Student: Which surface of the target does this antibody Fv cover? The target is a CHY-type domain-containing protein from the Terrabacteria group.

Target: MPKVYGATVDQETRCTHYNTPFDVIAIKFKCCHKYYPCFKCHNESEKHRPKRWHSDEFDERAILCGVCGYEMPIETYMMTESCPECEAHFNNRCKFHYHHYFEI

Starting design: VH: QVQLQQSGPRLVRPSQTLSLTCAISGDSDSSGVQFDSWIRQSPSRGLEWLGRTFYVRGWKNDYAVSVKSRITVNPDTSRNQFTLQLNSVTPEDTALYYCARKIITRDQSSSPFVYWGQGTLVTVSS VL: QSALTQPASVSGSPGQSITISCTGTSSDLLLIALVSWYQQHPDKAPKVLLYQVKRRHSGVSSRFSGSKSGNTASLTISGLQAEDQADYHCSSKENPSETVFGGGTKLTVL

Here is the predicted structure of the unmutated complex.
Amino acid sequence: MPKVYGATVDQETRCTHYNTPFDVIAIKFKCCHKYYPCFKCHNESEKHRPKRWHSDEFDERAILCGVCGYEMPIETYMMTESCPECEAHFNNRCKFHYHHYFEI
Amino acid sequence: QVQLQQSGPRLVRPSQTLSLTCAISGDSDSSGVQFDSWIRQSPSRGLEWLGRTFYVRGWKNDYAVSVKSRITVNPDTSRNQFTLQLNSVTPEDTALYYCARKIITRDQSSSPFVYWGQGTLVTVSS
Amino acid sequence: QSALTQPASVSGSPGQSITISCTGTSSDLLLIALVSWYQQHPDKAPKVLLYQVKRRHSGVSSRFSGSKSGNTASLTISGLQAEDQADYHCSSKENPSETVFGGGTKLTVL
Repeated sequence: MPKVYGATVDQETRCTHYNTPFDVIAIKFKCCHKYYPCFKCHNESEKHRPKRWHSDEFDERAILCGVCGYEMPIETYMMTESCPECEAHFNNRCKFHYHHYFEI
Repeated sequence: QVQLQQSGPRLVRPSQTLSLTCAISGDSDSSGVQFDSWIRQSPSRGLEWLGRTFYVRGWKNDYAVSVKSRITVNPDTSRNQFTLQLNSVTPEDTALYYCARKIITRDQSSSPFVYWGQGTLVTVSS
Repeated sequence: QSALTQPASVSGSPGQSITISCTGTSSDLLLIALVSWYQQHPDKAPKVLLYQVKRRHSGVSSRFSGSKSGNTASLTISGLQAEDQADYHCSSKENPSETVFGGGTKLTVL
């Protein structure tokens, strides 16, 4: 599993901001190519301005399943409610935060 | 480098249980999740995934619907092996059987089946 | 019938490019987004070429490339060579818990 930065609270990439049983993904930020559990973790840890992935970059492998370590393209993540490899269920409310990570 | 070595009988009678073993040797990185599968191949059906075992919050199994009532895949961590048991075989279970492993590590995303055993041709006949 | 359909055979001459298709039997875009490709020479186990449609496994020649469009994933082999003569299989995940394979494509190099 790649390293996950930020205020993580367990081995499945939950953080102090988002820690429900379904908060099991981390996002690779375009600006630094580091995995963080959420935008708040990134913005608290980094001094640079966050950059969002452009829609023509959604084939970038920038989403991590914190349960099994599977990495997937952004477009694949947007098509599924669970990990394509281990079936761990994702938080379906994360779509309301997409604008922090992705230009949609 | 991971290597998979298969063993088990090459002839099984109808209605009996087909049992195969896959021994895993060599290892450069065991920190990630491993997905260990059995896959068979026949001229009429091509490659056919049968089932897997893996450890995430405990041992788990997934089985193909076509064999789910007859199959068991078990890990044997003490011997670094995993096994296939397929009950109540018929001649339609005649195939070349492979074990295969996917590895998820720090340096690599989930990959397809990177490691394959040498294959075991199993004939089911009277 | 597999959820993934491949042509039974394709052929090409040395130096040419060929494309092998892998089409879902439904409009499931996730099924296509998860496609992997394997090469299999006679009497040998399959060998991974690509995963997640277009990503090459370590050590795989850049002559192998992948793409998708709609309900179809494609493997393209450029600069065709005699050793490329083999069977080619696509695979994916159906209902996340099941791996499925296409029927396979025999590539003949003329």

Tutor: It covers a strand, a short helix and the surrounding loops. The structures are computed rather than measured, as is every verdict on whether a mutation strengthens, weakens or maintains binding. HC and LC mark the binder's heavy and light chains, each numbered sequentially rather than by an antibody scheme; residues without a chain label belong to the target. Each variant is made from and compared with the reference, the best design so far.

Student: What does HC S110→L do?

Tutor: It ranks far worse. HC S110, in CDR-H3, rests against target Y70, and with leucine no reliable complex is predicted. There may be too little room for the larger side chain.

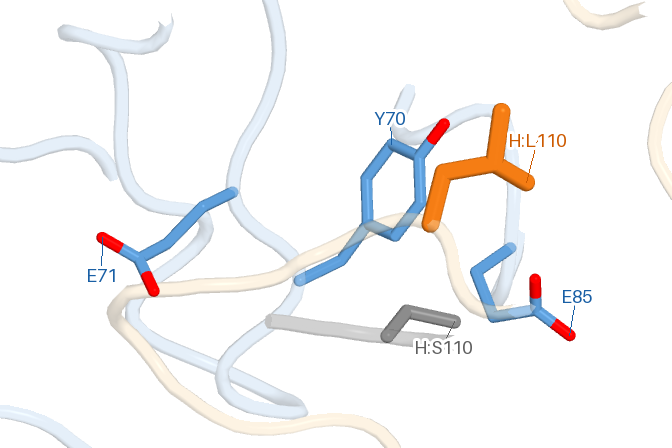
HC S110→L is overlaid on the reference pose near Y70, E71 and E85, with the old side chain gray, the new one orange and target residues blue. Each close-up shows one of several predicted models, with close polar atoms joined by dashes; only those that persist from model to model count as bonds in the text.

Student: And HC S110→P?

Tutor: It is far superior by the score and becomes the reference. Proline keeps the Y70 contact. Elsewhere, HC R52 gains a salt bridge to E87 and LC K93 a hydrogen bond to the P84 backbone, although some light-chain contacts disappear. The compact ring may favor a loop shape that seats the binder better.

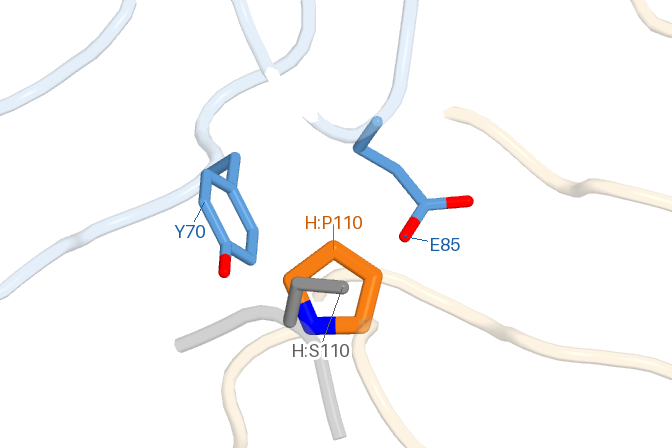
HC S110→P is shown with Y70 and E85.

Student: How does LC L30→S fare?

Tutor: It ranks worse. The CDR-L1 leucine lies against M79, whereas the serine, in a different binding pose, touches F22 and hydrogen-bonds to N92. Losing a hydrophobic contact may make the original placement less favorable.

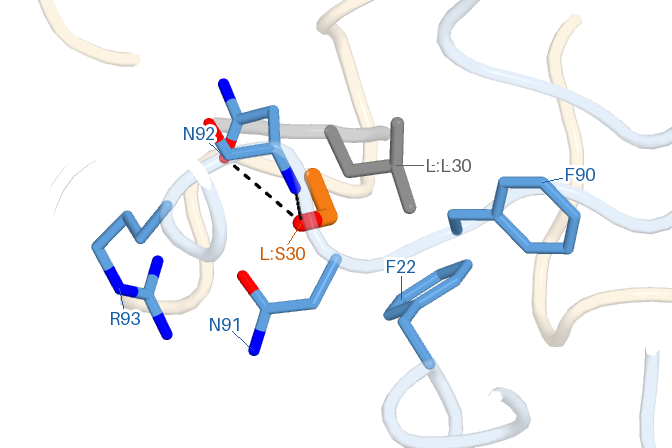
LC L30→S appears near F22 and N92, with the old binder overlaid on the new pose.

Student: What about HC F35→V/R57→G?

Tutor: The pair is predicted to be severely damaging, leaving no dependable pose. In the reference, HC F35 in CDR-H1 covers C68, E85 and C86, while HC R57 in CDR-H2 pairs with E12 and leans on V67. Both side chains shrink, so the blame cannot be apportioned.

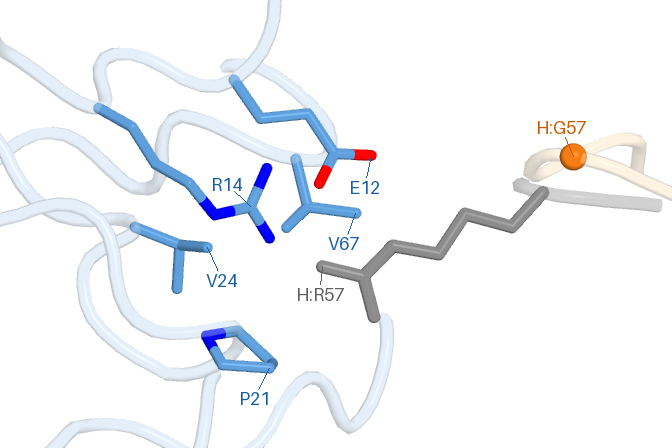
HC R57→G is overlaid on the reference pose near E12, R14 and V67.

Student: And HC R57→K/S109→D?

Tutor: That variant is inferior by the score. Lysine keeps the E12 salt bridge but loses V67, and the CDR-H3 aspartate only grazes R61, where serine also brushes Y70 and E71. The lost packing may matter, but neither mutation is isolated.

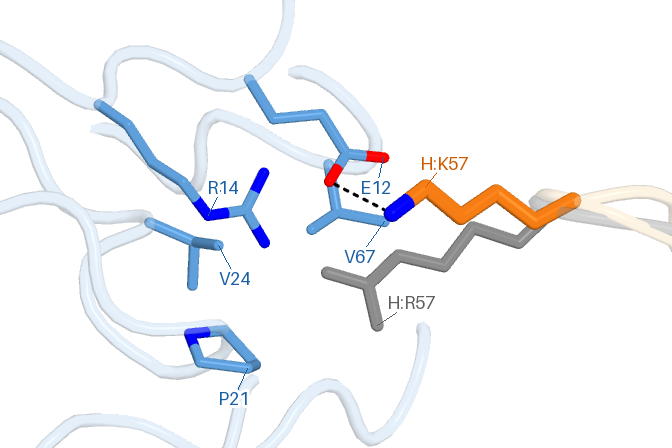
HC R57→K is shown with E12, R14 and V67.

Student: What happens with LC A33→L?

Tutor: It is predicted to be advantageous and is carried forward. This CDR-L1 alanine hardly reaches the target helix, while leucine nestles against E75, T76 and M79. Fuller coverage of the helix plausibly outweighs losses elsewhere, including the salt bridge from LC K93 to E85.

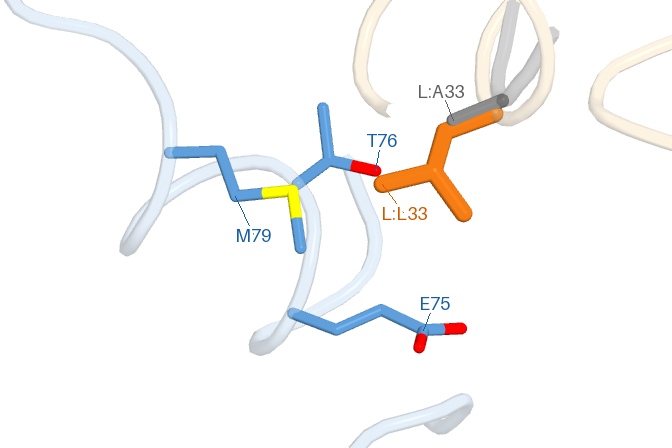
LC A33→L is shown with E75, T76 and M79.

Student: How about HC G32→S/P110→G?

Tutor: It ranks better, and both mutations join the reference. HC position 32 has no stable target contact either way. HC G110 touches Y70 less than proline does, but neighboring HC S109 gains hydrogen bonds to E71, including a backbone pairing, and LC K93 regains its E85 salt bridge. Glycine's flexibility may let the loop align with the target strand, though neither mutation can be credited alone.

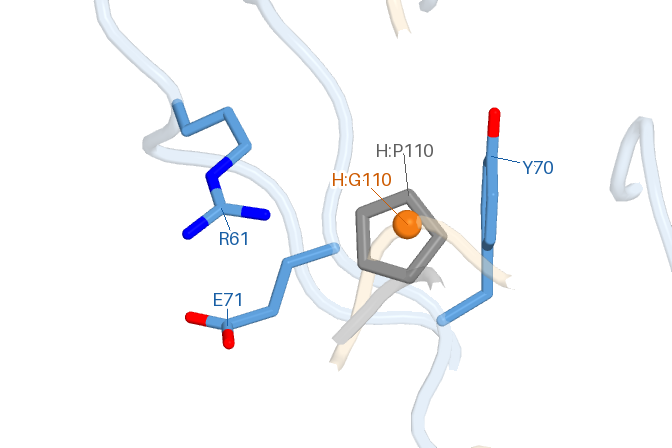
HC P110→G is shown with R61, Y70 and E71.

Student: What does HC R52→K do?

Tutor: It is far inferior by the score. This CDR-H2 arginine forms salt bridges with E85 and E87 and hydrogen-bonds to the E85 backbone; lysine scarcely reaches E85. Positive charge alone seems unable to replace arginine's broad, branched tip, which can engage neighboring partners together.

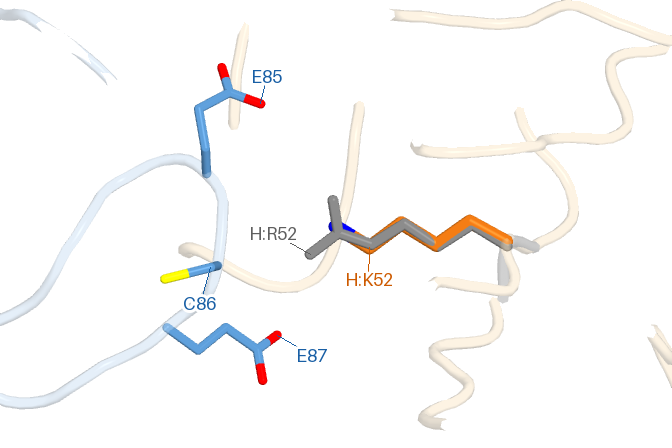
HC R52→K is shown with E85, C86 and E87.

Student: And HC R57→I?

Tutor: It ranks far worse, with no trustworthy pose. Isoleucine could in principle suit V67, but it cannot reproduce arginine's salt bridge to E12. That suggests hydrophobic character is insufficient here.

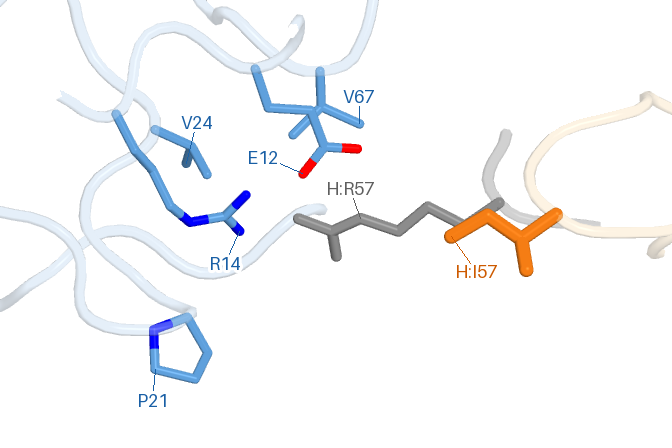
HC R57→I is overlaid on the reference pose near E12, R14 and V67.

Student: What comes of HC K102→A/LC Q52→E?

Tutor: Together they are predicted to be strongly damaging, and the binder's placement becomes uncertain. In the reference, HC K102 in CDR-H3 forms a salt bridge with E85, and LC Q52 in CDR-L2 hydrogen-bonds to R61, Y70 and the E71 backbone. Both mutations make the binder more negative, which may suit this acidic surface poorly, but their effects are not separated.

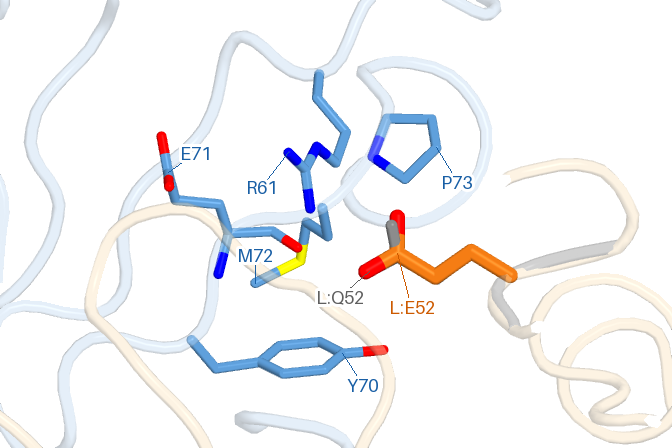
LC Q52→E is overlaid on the reference pose near R61, Y70 and E71.

Student: How does HC R52→L compare?

Tutor: It ranks much worse, and no convincing complex emerges. Leucine offers neither charge nor side-chain hydrogen bonds to E85 and E87. Taken with the lysine variant, this points to a need for both arginine's charge and its shape.

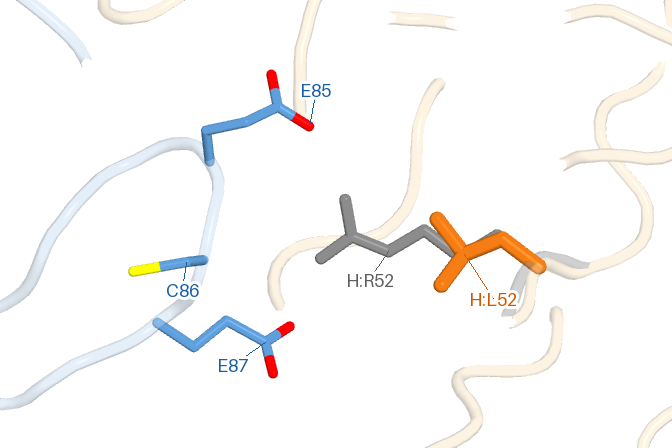
HC R52→L is overlaid on the reference pose near E85, C86 and E87.

Student: And HC K102→Y/I104→L?

Tutor: By the score it is greatly inferior. Tyrosine removes the charge facing E85, while leucine reshapes a CDR-H3 side chain that fits against C68, G69 and Y70. Either could be responsible, and there is no reliable pose to inspect.

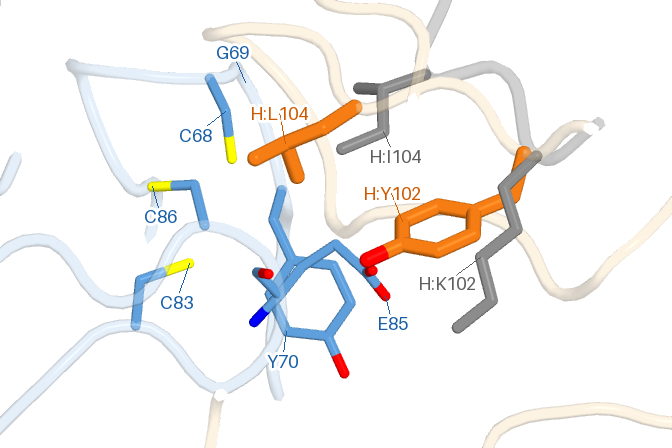
HC K102→Y/I104→L is overlaid on the reference pose near C68, G69, Y70 and E85.

Student: What about HC S109→P?

Tutor: It is predicted to be tolerated, ranking about level, so the reference keeps serine. Proline gives up the side-chain hydrogen bonds to R61 and E71, but rests against both and preserves the backbone pairing with E71. That pairing may matter more than the hydroxyl.

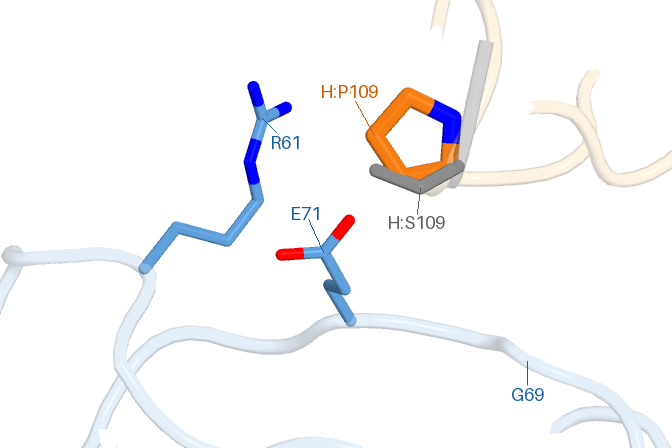
HC S109→P is shown with R61, G69 and E71.

Student: How does LC L33→I/K93→W fare?

Tutor: It ranks far worse and yields no credible pose. Isoleucine branches closer to the backbone than leucine, which could disturb the fit against the helix, and tryptophan removes CDR-L3's salt bridge to E85. This variant alone cannot distinguish those explanations.

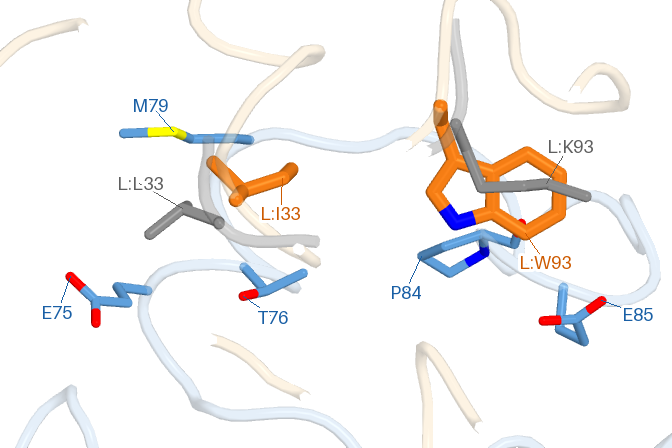
LC L33→I/K93→W is overlaid on the reference pose near E75, T76, M79 and E85.

Student: And LC Q52→E/K54→S?

Tutor: The pair is predicted to be damaging. Glutamate forms a salt bridge with R61 and still hydrogen-bonds to Y70, but loses glutamine's bond to the E71 backbone. Serine loses lysine's salt bridge to D59. The HC R52 salt bridge to E85 and the HC S109 backbone pairing also vanish, so the gains apparently fail to cover the losses.

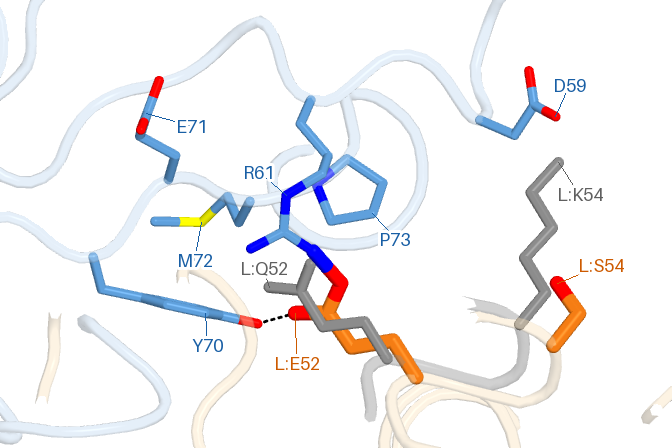
LC Q52→E/K54→S is shown with D59, R61, Y70 and E71.

Student: What does LC K93→W do by itself?

Tutor: It is far inferior by the score, with no dependable pose. Lost pairing with E85, added bulk or both may explain this. The mutation is sufficient to cause a large drop, so the effect of LC L33→I remains unknown.

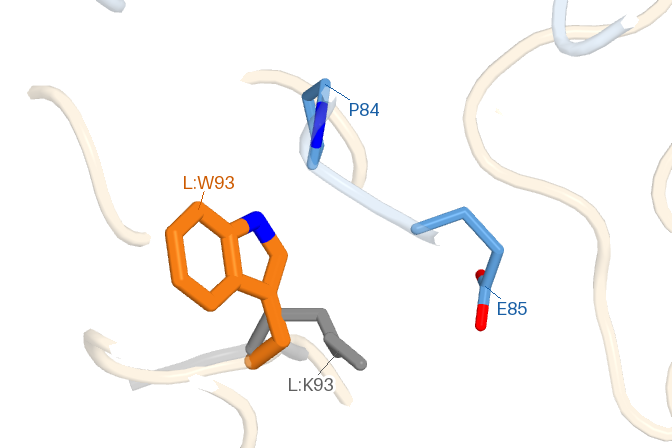
LC K93→W is overlaid on the reference pose near P84 and E85.

Student: How about HC R57→Y?

Tutor: It is predicted to be heavily damaging. Tyrosine touches and hydrogen-bonds to E12, but the salt bridge and V67 contact are gone, as is the HC S109 backbone pairing. Arginine seems to suit this spot by combining charge with reach, despite the positive R14 nearby.

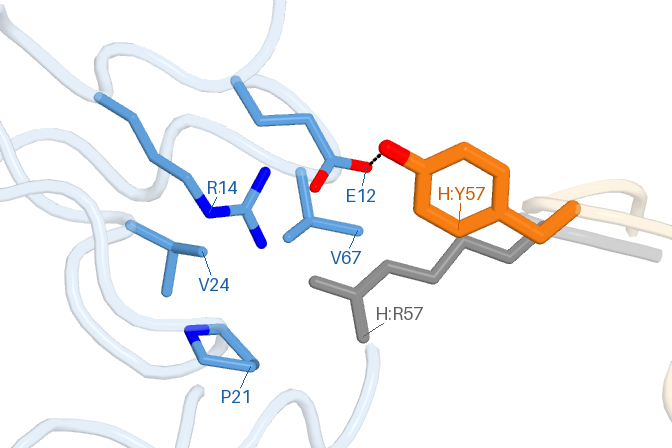
HC R57→Y is shown with E12, R14 and V67.

Student: And LC D28→N?

Tutor: It ranks about the same, and the reference stands. Neither side chain makes a lasting target contact from this CDR-L1 position, which may explain the tolerance, although LC L33 loses its contact with M79.

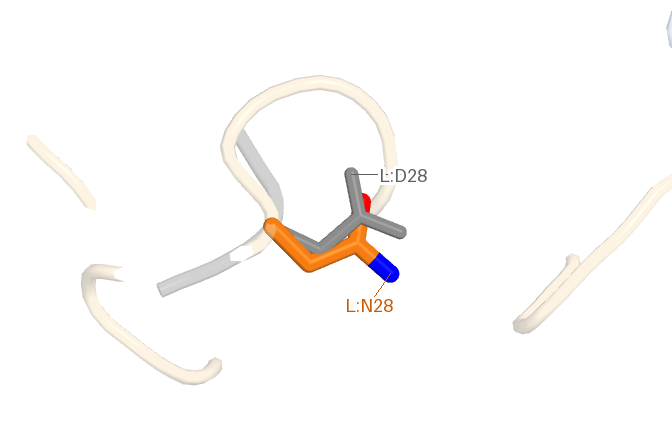
LC D28→N is shown with no target residue close enough to draw.

Student: Which design ranks best overall?

Tutor: The one carrying HC G32→S/S110→G and LC A33→L. It ranks far better than the start, and its interface is predicted with confidence.

Final design: VH: QVQLQQSGPRLVRPSQTLSLTCAISGDSDSSSVQFDSWIRQSPSRGLEWLGRTFYVRGWKNDYAVSVKSRITVNPDTSRNQFTLQLNSVTPEDTALYYCARKIITRDQSGSPFVYWGQGTLVTVSS VL: QSALTQPASVSGSPGQSITISCTGTSSDLLLILLVSWYQQHPDKAPKVLLYQVKRRHSGVSSRFSGSKSGNTASLTISGLQAEDQADYHCSSKENPSETVFGGGTKLTVL

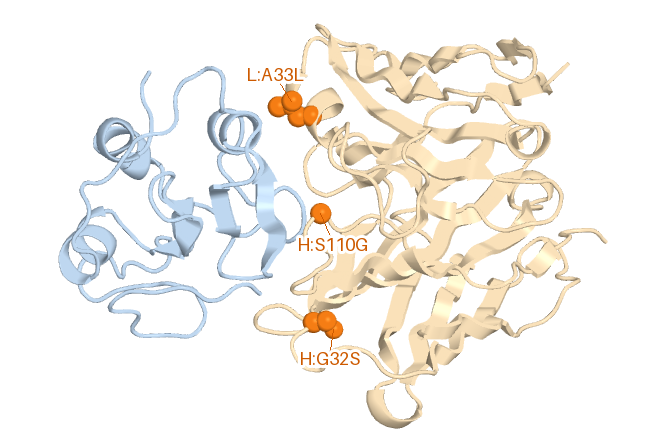
The whole final complex is shown with the target pale blue, the binder pale orange and side chains that differ from the start as orange spheres.

Student: So what does this target want from a binder?

Tutor: The predictions favor positive side chains around the acidic loop bearing E85 and E87: arginine at HC 52, lysine at LC 93 and, on evidence from paired mutations only, lysine at HC 102. They also favor arginine at HC 57, spanning E12 and V67.

Along the strand, they favor a compact residue at HC 110 and backbone pairing with E71 from HC 109, where serine or proline serves. Near the helix, they favor leucine at LC 33 and LC 30. HC F35 and HC I104 supply hydrophobic packing, and LC Q52 and LC K54 polar contacts, though their individual contributions are untested.

What the predictions disfavor is leucine's bulk at HC 110, serine at LC 30, and neutral replacements for the positive residues facing the target's glutamates. At HC 52, even lysine is a poor substitute for arginine.